Researcher: The target is DOPA 4,5-dioxygenase from Pseudomonadota, possibly just one domain of it: MKLDPEAIGEFHAHVYYDEASRPRAAALREAIVGRFGEAVRMGRWRDQPVGPHPQAMYQVVFPAALFGEIVPWLMASRDGLDVLVHPSSGLSDLLDHSAGAIWLGRSLSLDLSAFKREAAAD

The starting design is a 75-residue minibinder: SEEERERRRFYRRIEIIVMRMYIKFISDDELSPSDKRELIDLIEFLLENAELSEEERAVLEKMKKQLEVALKEDQ

Computed backbone of the complex, before any changes:
């Protein structure tokens, strides 16, 4: 199965943090809202690991049309925080978080086991 | 046997439901507390009744733990 670039309408960015870096994550969150406003949708602070994410994070949902603006901005503004950018394809969560993933900073070890199980059940 | 095949299809349908609900949970627009409880119940049903490998069991147990933590945070 392959990602269909014409079918990708949205992307997610995940800003990772821990207790020590949470103030920097909060500053970045405010900067994203200030810069992009209603063009993005800010997710909740997920202070406990959830799904594939190995540490605390919040997500930013943005349309594909914004990709060329927000991704370079994040590259410049992330202030040392690690950021995952992946498509929300509607086809494969496994591909979205593996082959489709872009990492700004360090690439973290995602737990893809639930997505692999979903794909195998197909 | 036909009975075994029907039973396998039943559990597979429940697994699909579990994955769809879990994806909503992790994607941040997510489950109400009552939906999280329902998802935990479905996971427990699979753990108790389905034929699961050790790896499949470990995945379900991890999902359950994450949901239980999230329910505490909702409180």
């Amino acid at each position: 199965m392959k990602l269909d670039p014409e079918a990708i309408g949205e992307f997610h960015a995940h800003v990772y943090y821990d207790e020590a870096s949470r103030p920097r994550a909060a500053a970045l969150r405010e900067a994203i809202v200030g810069r992009f406003g209603e063009a993005v949708r800010m997710g909740r602070w997920r202070d406990q690991p959830v799904g594939p994410h190995p540490q605390a994070m919040y997500q930013v949902v943005f349309p594909a049309a914004l990709f060329g603006e927000i991704v370079p901005w994040l590259m410049a503004s992330r202030d040392g925080l690690d950021v995952l950018v992946h498509p929300s394809s509607g086809l494969s969560d496994l591909l979205d978080h593996s082959a489709g993933a872009i990492w700004l900073g360090r690439s973290l070890s995602l737990d893809l086991s639930a997505f692999k199980r979903e794909a195998a059940a197909d | 046997s036909e009975e075994e095949r029907e039973r396998r299809r039943f559990y597979r349908r429940i697994e699909i439901i579990v994955m769809r609900m879990y994806i909503k949970f992790i994607s941040d627009d997510e489950l109400s507390p009552s939906d999280k409880r329902e998802l935990i119940d479905l996971i427990e049903f699979l753990l108790e009744n389905a034929e699961l490998s050790e790896e499949e069991r470990a995945v379900l147990e991890k999902m359950k733990k994450q949901l239980e933590v999230a329910l505490k945070e909702d409180q």

Where does it sit?

Modeller: Its first and third helices lie across the target's loop from Gly43 to Gly51 and a helix bearing Ala114, Phe115 and Arg117. All structures and binding outcomes here are computed, not measured.

Researcher: As a first step, is D28R likely to strengthen binding?

Modeller: No, it is predicted to weaken it greatly. The binder's loop residue Asp28 rests against target Gly43 and hydrogen-bonds to the backbone of Arg44. With arginine, no reliable pose emerges, perhaps because a long, positive side chain suits this arginine-rich loop poorly.

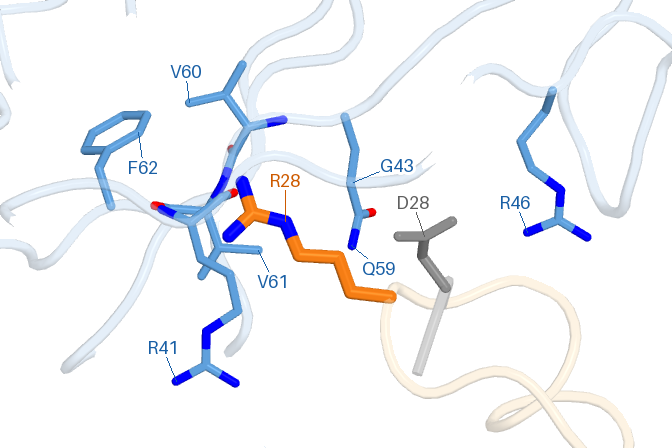
D28R overlaid on the earlier pose, with the old side chain gray, the new one orange, and target residues including Gly43, Arg46 and Gln59 blue. Only one of the repeated predictions is pictured each time, with dashes for its possible hydrogen bonds; only those that persist from model to model count as bonds in the text.

Researcher: Does R12V/L60R make the starting design bind better?

Modeller: No, predicted binding is far worse, with no dependable placement. Binder Arg12 in helix 1 only grazes target Ala121 beforehand, and Leu60 in helix 3 has no lasting contact, so the contacts cannot say which substitution hurts.

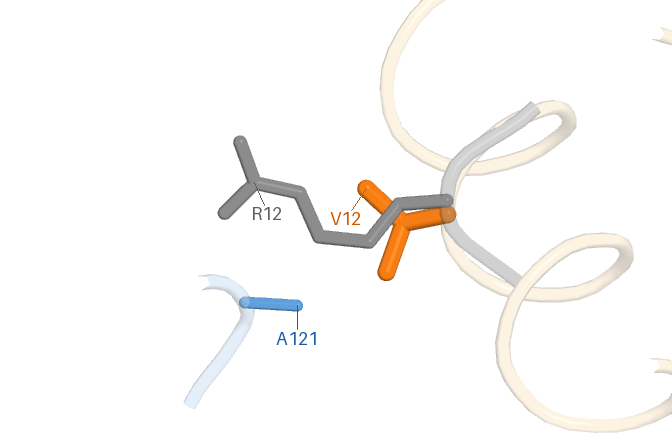
R12V overlaid on the earlier pose, beside target Ala121.

Researcher: Is F25W worse at binding than the starting design?

Modeller: No, it is predicted to be better, and it carries forward. Both rings in helix 1 pack against target Val50, but the broader indole may cover it more fully. Binder Asp28 also gains a salt bridge to target Arg44.

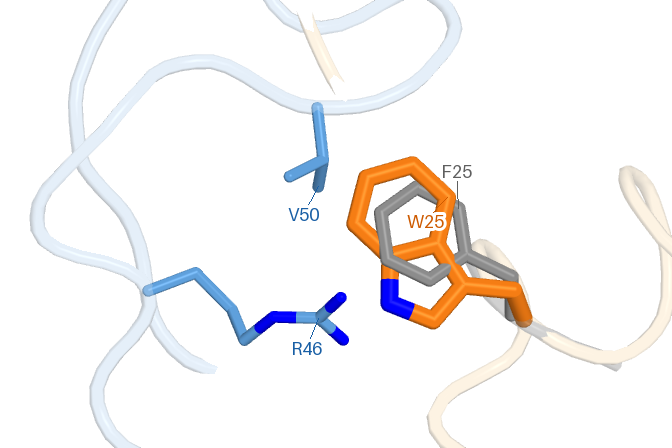
F25W with target Arg46 and Val50.

Researcher: Imagine adding I26V/S27H to the best design so far. How would affinity compare?

Modeller: Expected affinity is higher, so both helix 1 substitutions stay. Val26 keeps isoleucine's contact with target Gly51 but gives up Phe115. Where Ser27 just brushes target Gln59, His27 packs against and hydrogen-bonds to Asp93. Binder Trp25 and Glu73 also gain hydrogen bonds to target Arg46 and Gln48, respectively. Histidine's longer reach may help, but neither substitution is tested alone.

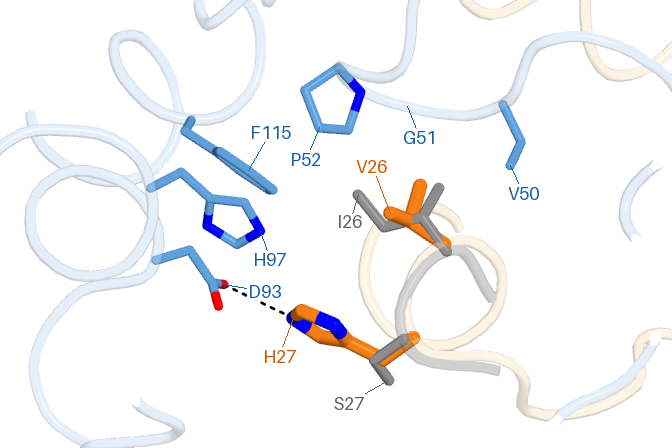
I26V/S27H with target residues including Gly51, Asp93 and Phe115.

Researcher: Can I add M19R/V26A without losing binding?

Modeller: No, predicted binding drops sharply. In helix 1, Met19 lies against target Ala114 and Val26 against Gly51, whereas both replacements hardly reach the surface. Binder Tyr22 picks up those contacts, while Glu56 stops packing against target Arg117. Poorer hydrophobic filling at either position could be responsible.

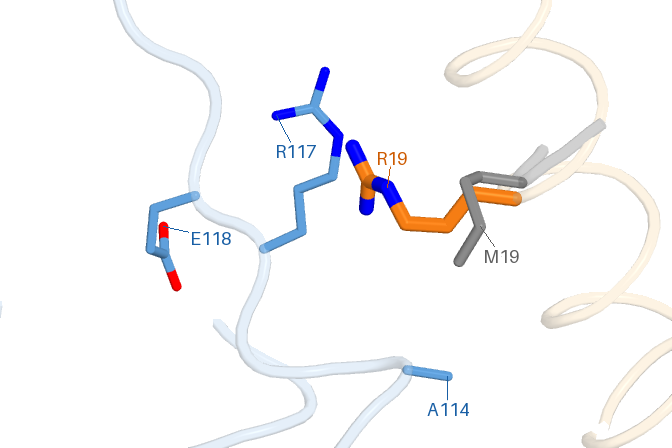
M19R with target Ala114, Arg117 and Glu118.

Researcher: Would skipping F45L mean missing a better binder?

Modeller: No, modelled binding is about the same, so Phe45 stays. Neither side chain at this helix 2 position makes steady contact with the target.

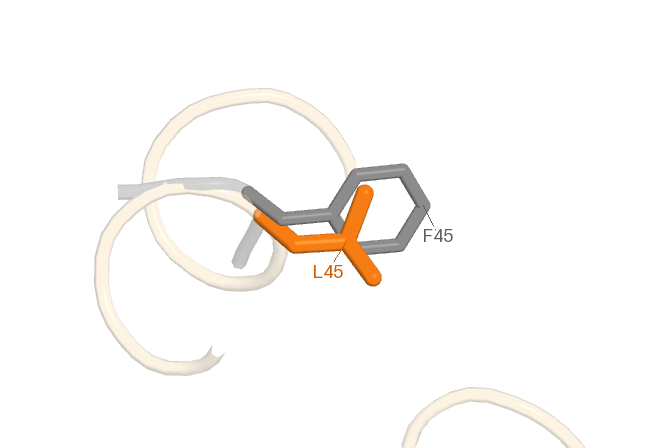
F45L, with no target residue close enough to draw.

Researcher: Is L52D likely to strengthen binding?

Modeller: No, it is predicted to be neutral and is not kept. The binder's loop residue Leu52 skims target Arg117, and aspartate forms a salt bridge there. Binder Glu56 loses its packing against that arginine, which may cancel the gain.

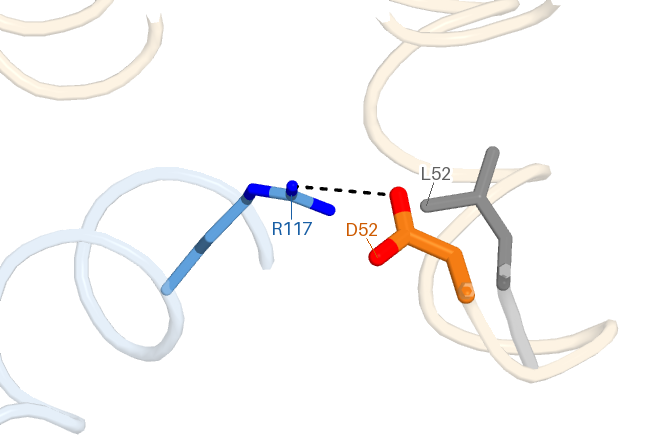
L52D with target Arg117.

Researcher: Does I23K/V69I make it bind better?

Modeller: No, computed binding stays about level, and neither is retained. In helix 1, Ile23 touches target Phe115 and Glu118; lysine trades the Phe115 contact for salt bridges to Asp93 and Glu118, perhaps an even exchange here. In helix 3, either residue at position 69 rests against target Gln48.

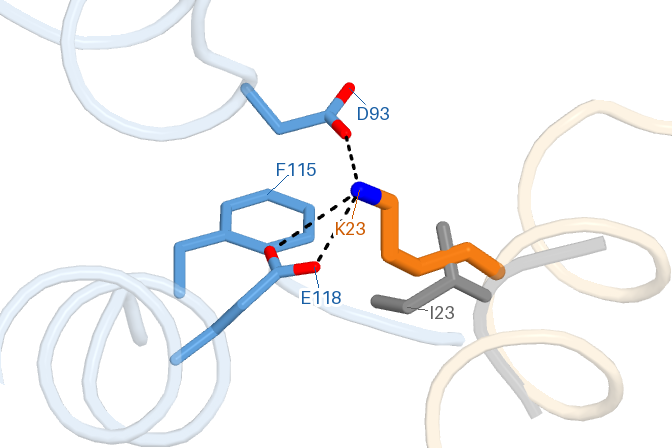
I23K with target Asp93, Phe115 and Glu118.

Researcher: Is M19L worse at binding than the best design so far?

Modeller: No, it is predicted to be far better, and this step carries forward. Leu19 keeps methionine's contact with target Ala114 and adds Arg117. Binder Arg12 gains hydrogen bonds to the backbones of target Arg117 and Ala120, despite approaching Arg117's like charge. The branched, less flexible leucine may seat helix 1 more snugly.

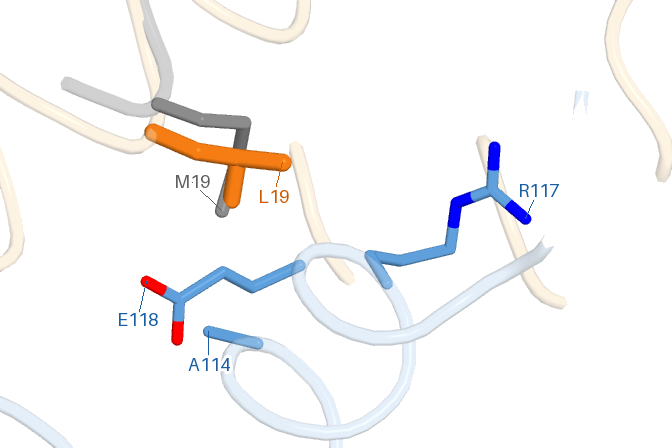
M19L with target Ala114, Arg117 and Glu118.

Researcher: Suppose a version differs from that design only by L60H. How would affinity compare?

Modeller: Predicted affinity is roughly unchanged, so Leu60 remains. Neither residue engages the target consistently. Elsewhere, binder Glu15 gains packing against target Arg117 while binder Val59 loses it.

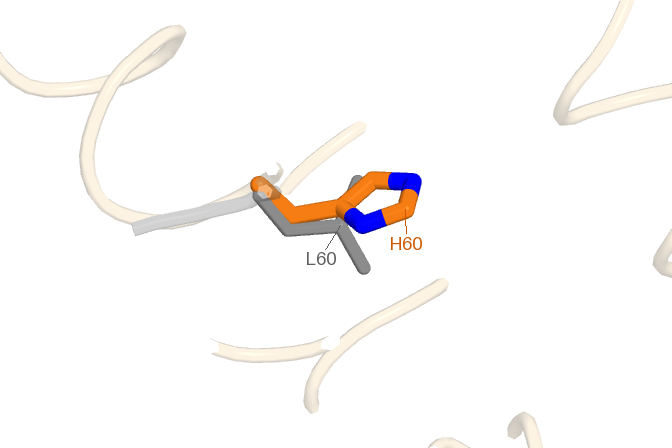
L60H, with no target residue near enough to show.

Researcher: Can I order V69I alone without losing binding?

Modeller: Yes, binding is expected to hold steady, though Val69 stays in the design. Both side chains lean on target Gln48, and the extra carbon seems to add little.

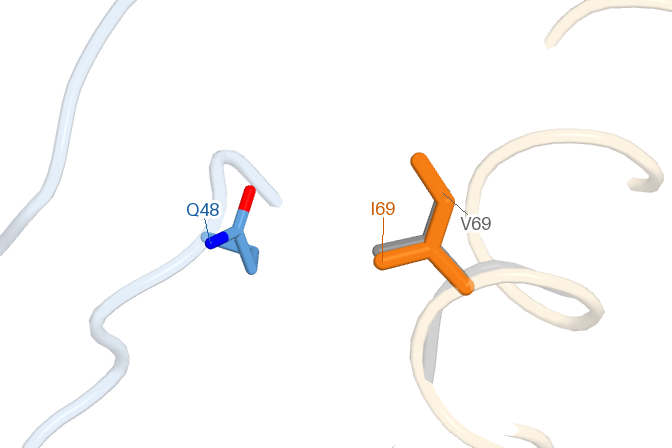
V69I with target Gln48.

Researcher: If I leave W25Y off the panel, do I miss a better binder?

Modeller: No, predicted binding declines steeply. Binder Trp25 covers target Val50 and makes a backbone hydrogen bond with Arg46, while the tyrosine variant finds no convincing pose. Phenylalanine does support a pose in the starting design, so tyrosine's polar hydroxyl may be a problem beyond its smaller ring.

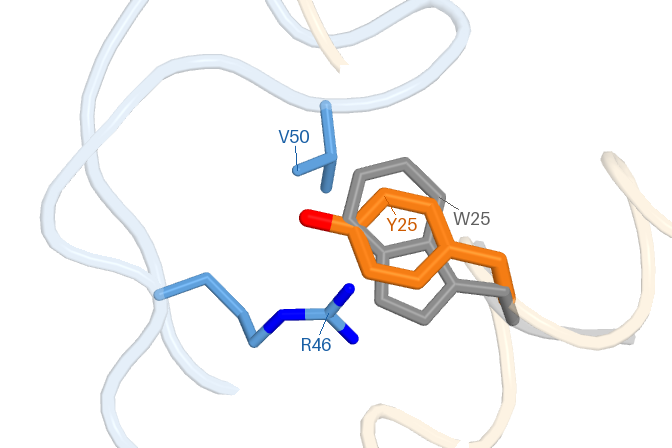
W25Y overlaid on the earlier pose, with target Arg46 and Val50.

Researcher: With Leu19 now in the binder, is F45L likely to strengthen binding?

Modeller: No, this time it is predicted to weaken it. Position 45 still has no stable target contact, yet binder Leu19 loses target Ala114, and binder Arg12 its hydrogen bond to target Arg117. The effect is presumably indirect, perhaps through the packing of the binder's own helices.

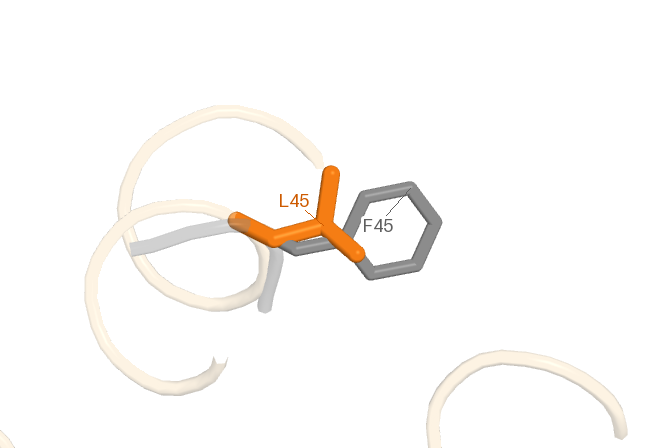
F45L, with no target residue within drawing range.

Researcher: Does I23K alone improve the best design so far?

Modeller: No, modelled binding is worse. Lys23 retains isoleucine's contacts with target Phe115 and Glu118 and adds salt bridges to Asp93 and Glu118, but binder Asp29 loses a backbone hydrogen bond with target Arg44. Neither step with this lysine helps, so its salt bridges may not repay the cost of stripping water from the charges.

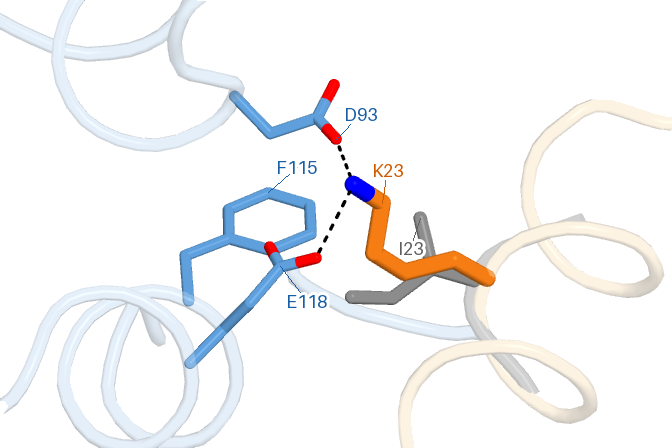
I23K beside target Asp93, Phe115 and Glu118.

Researcher: Is D28E/E56W worse at binding than the best design so far?

Modeller: Yes, it is predicted to be worse. Binder Asp28 by now has backbone hydrogen bonds with target Arg44 and salt bridges to Arg44 and Arg46; the longer Glu28 holds no steady contact. In helix 3, Trp56 still lies against target Arg117 but lacks glutamate's salt bridge. Binder Arg12 also loses its bonds to target Arg117, Ala120 and Asp122. Either substitution could be the cause.

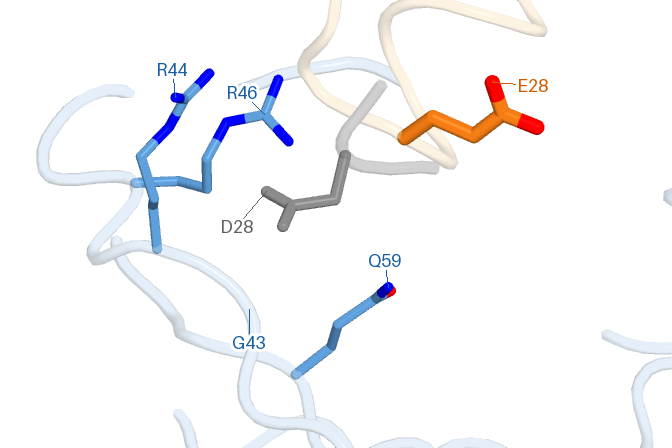
D28E with target Gly43, Arg44, Arg46 and Gln59.

Researcher: Imagine changing only D74A. How would affinity compare?

Modeller: Expected affinity is comparable, and Asp74 stays. At the end of helix 3, neither residue makes lasting contact with the target.

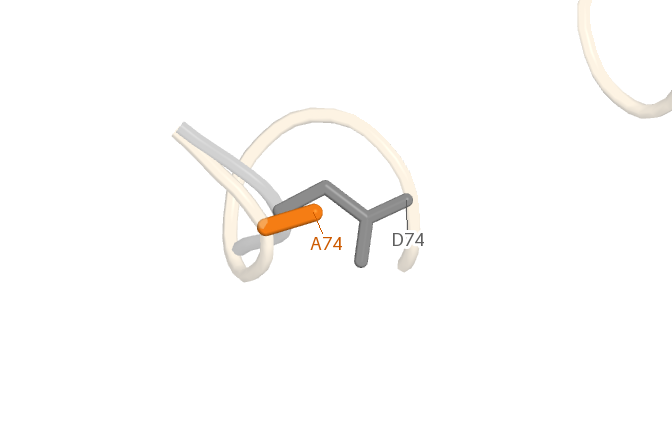
D74A, with no target residue close enough to appear.

Researcher: Which design comes out best overall?

Modeller: The one carrying M19L/F25W/I26V/S27H, predicted to bind far better than the start, with a confidently modelled interface: SEEERERRRFYRRIEIIVLRMYIKWVHDDELSPSDKRELIDLIEFLLENAELSEEERAVLEKMKKQLEVALKEDQ

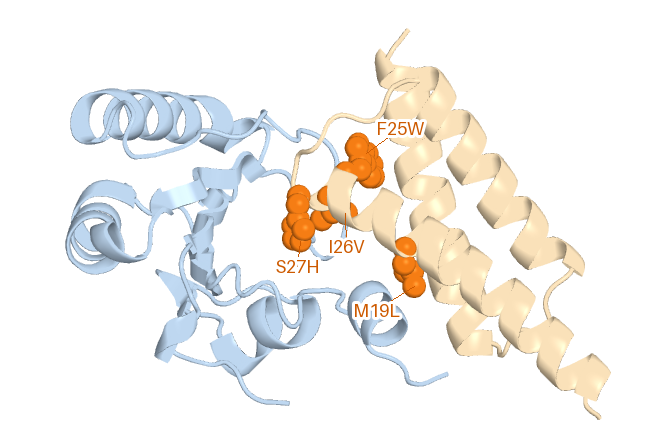
The final complex, with the target pale blue, the binder pale orange and the side chains changed by M19L/F25W/I26V/S27H as orange spheres.

Researcher: So what does this target want from a binder?

Modeller: The predictions favor a hydrophobic face on helix 1: leucine at 19 against target Ala114 and Arg117, isoleucine at 23 against Phe115, and tryptophan at 25 over Val50. Valine at 26 by target Gly51 and histidine at 27 by Asp93 are favored as a pair.

Around that face, the favored design has a short acidic side chain at 28 for target Arg44 and Arg46, glutamates at 15 and 56 for Arg117, and arginine at 12 reaching the target's backbone and Asp122.

The predictions argue against arginine at binder position 28, tyrosine at 25 and lysine at 23, and against the pairs R12V/L60R, M19R/V26A and D28E/E56W. They also favor keeping the binder's Phe45, although it lies off the interface, and show that an added salt bridge does not always improve predicted binding.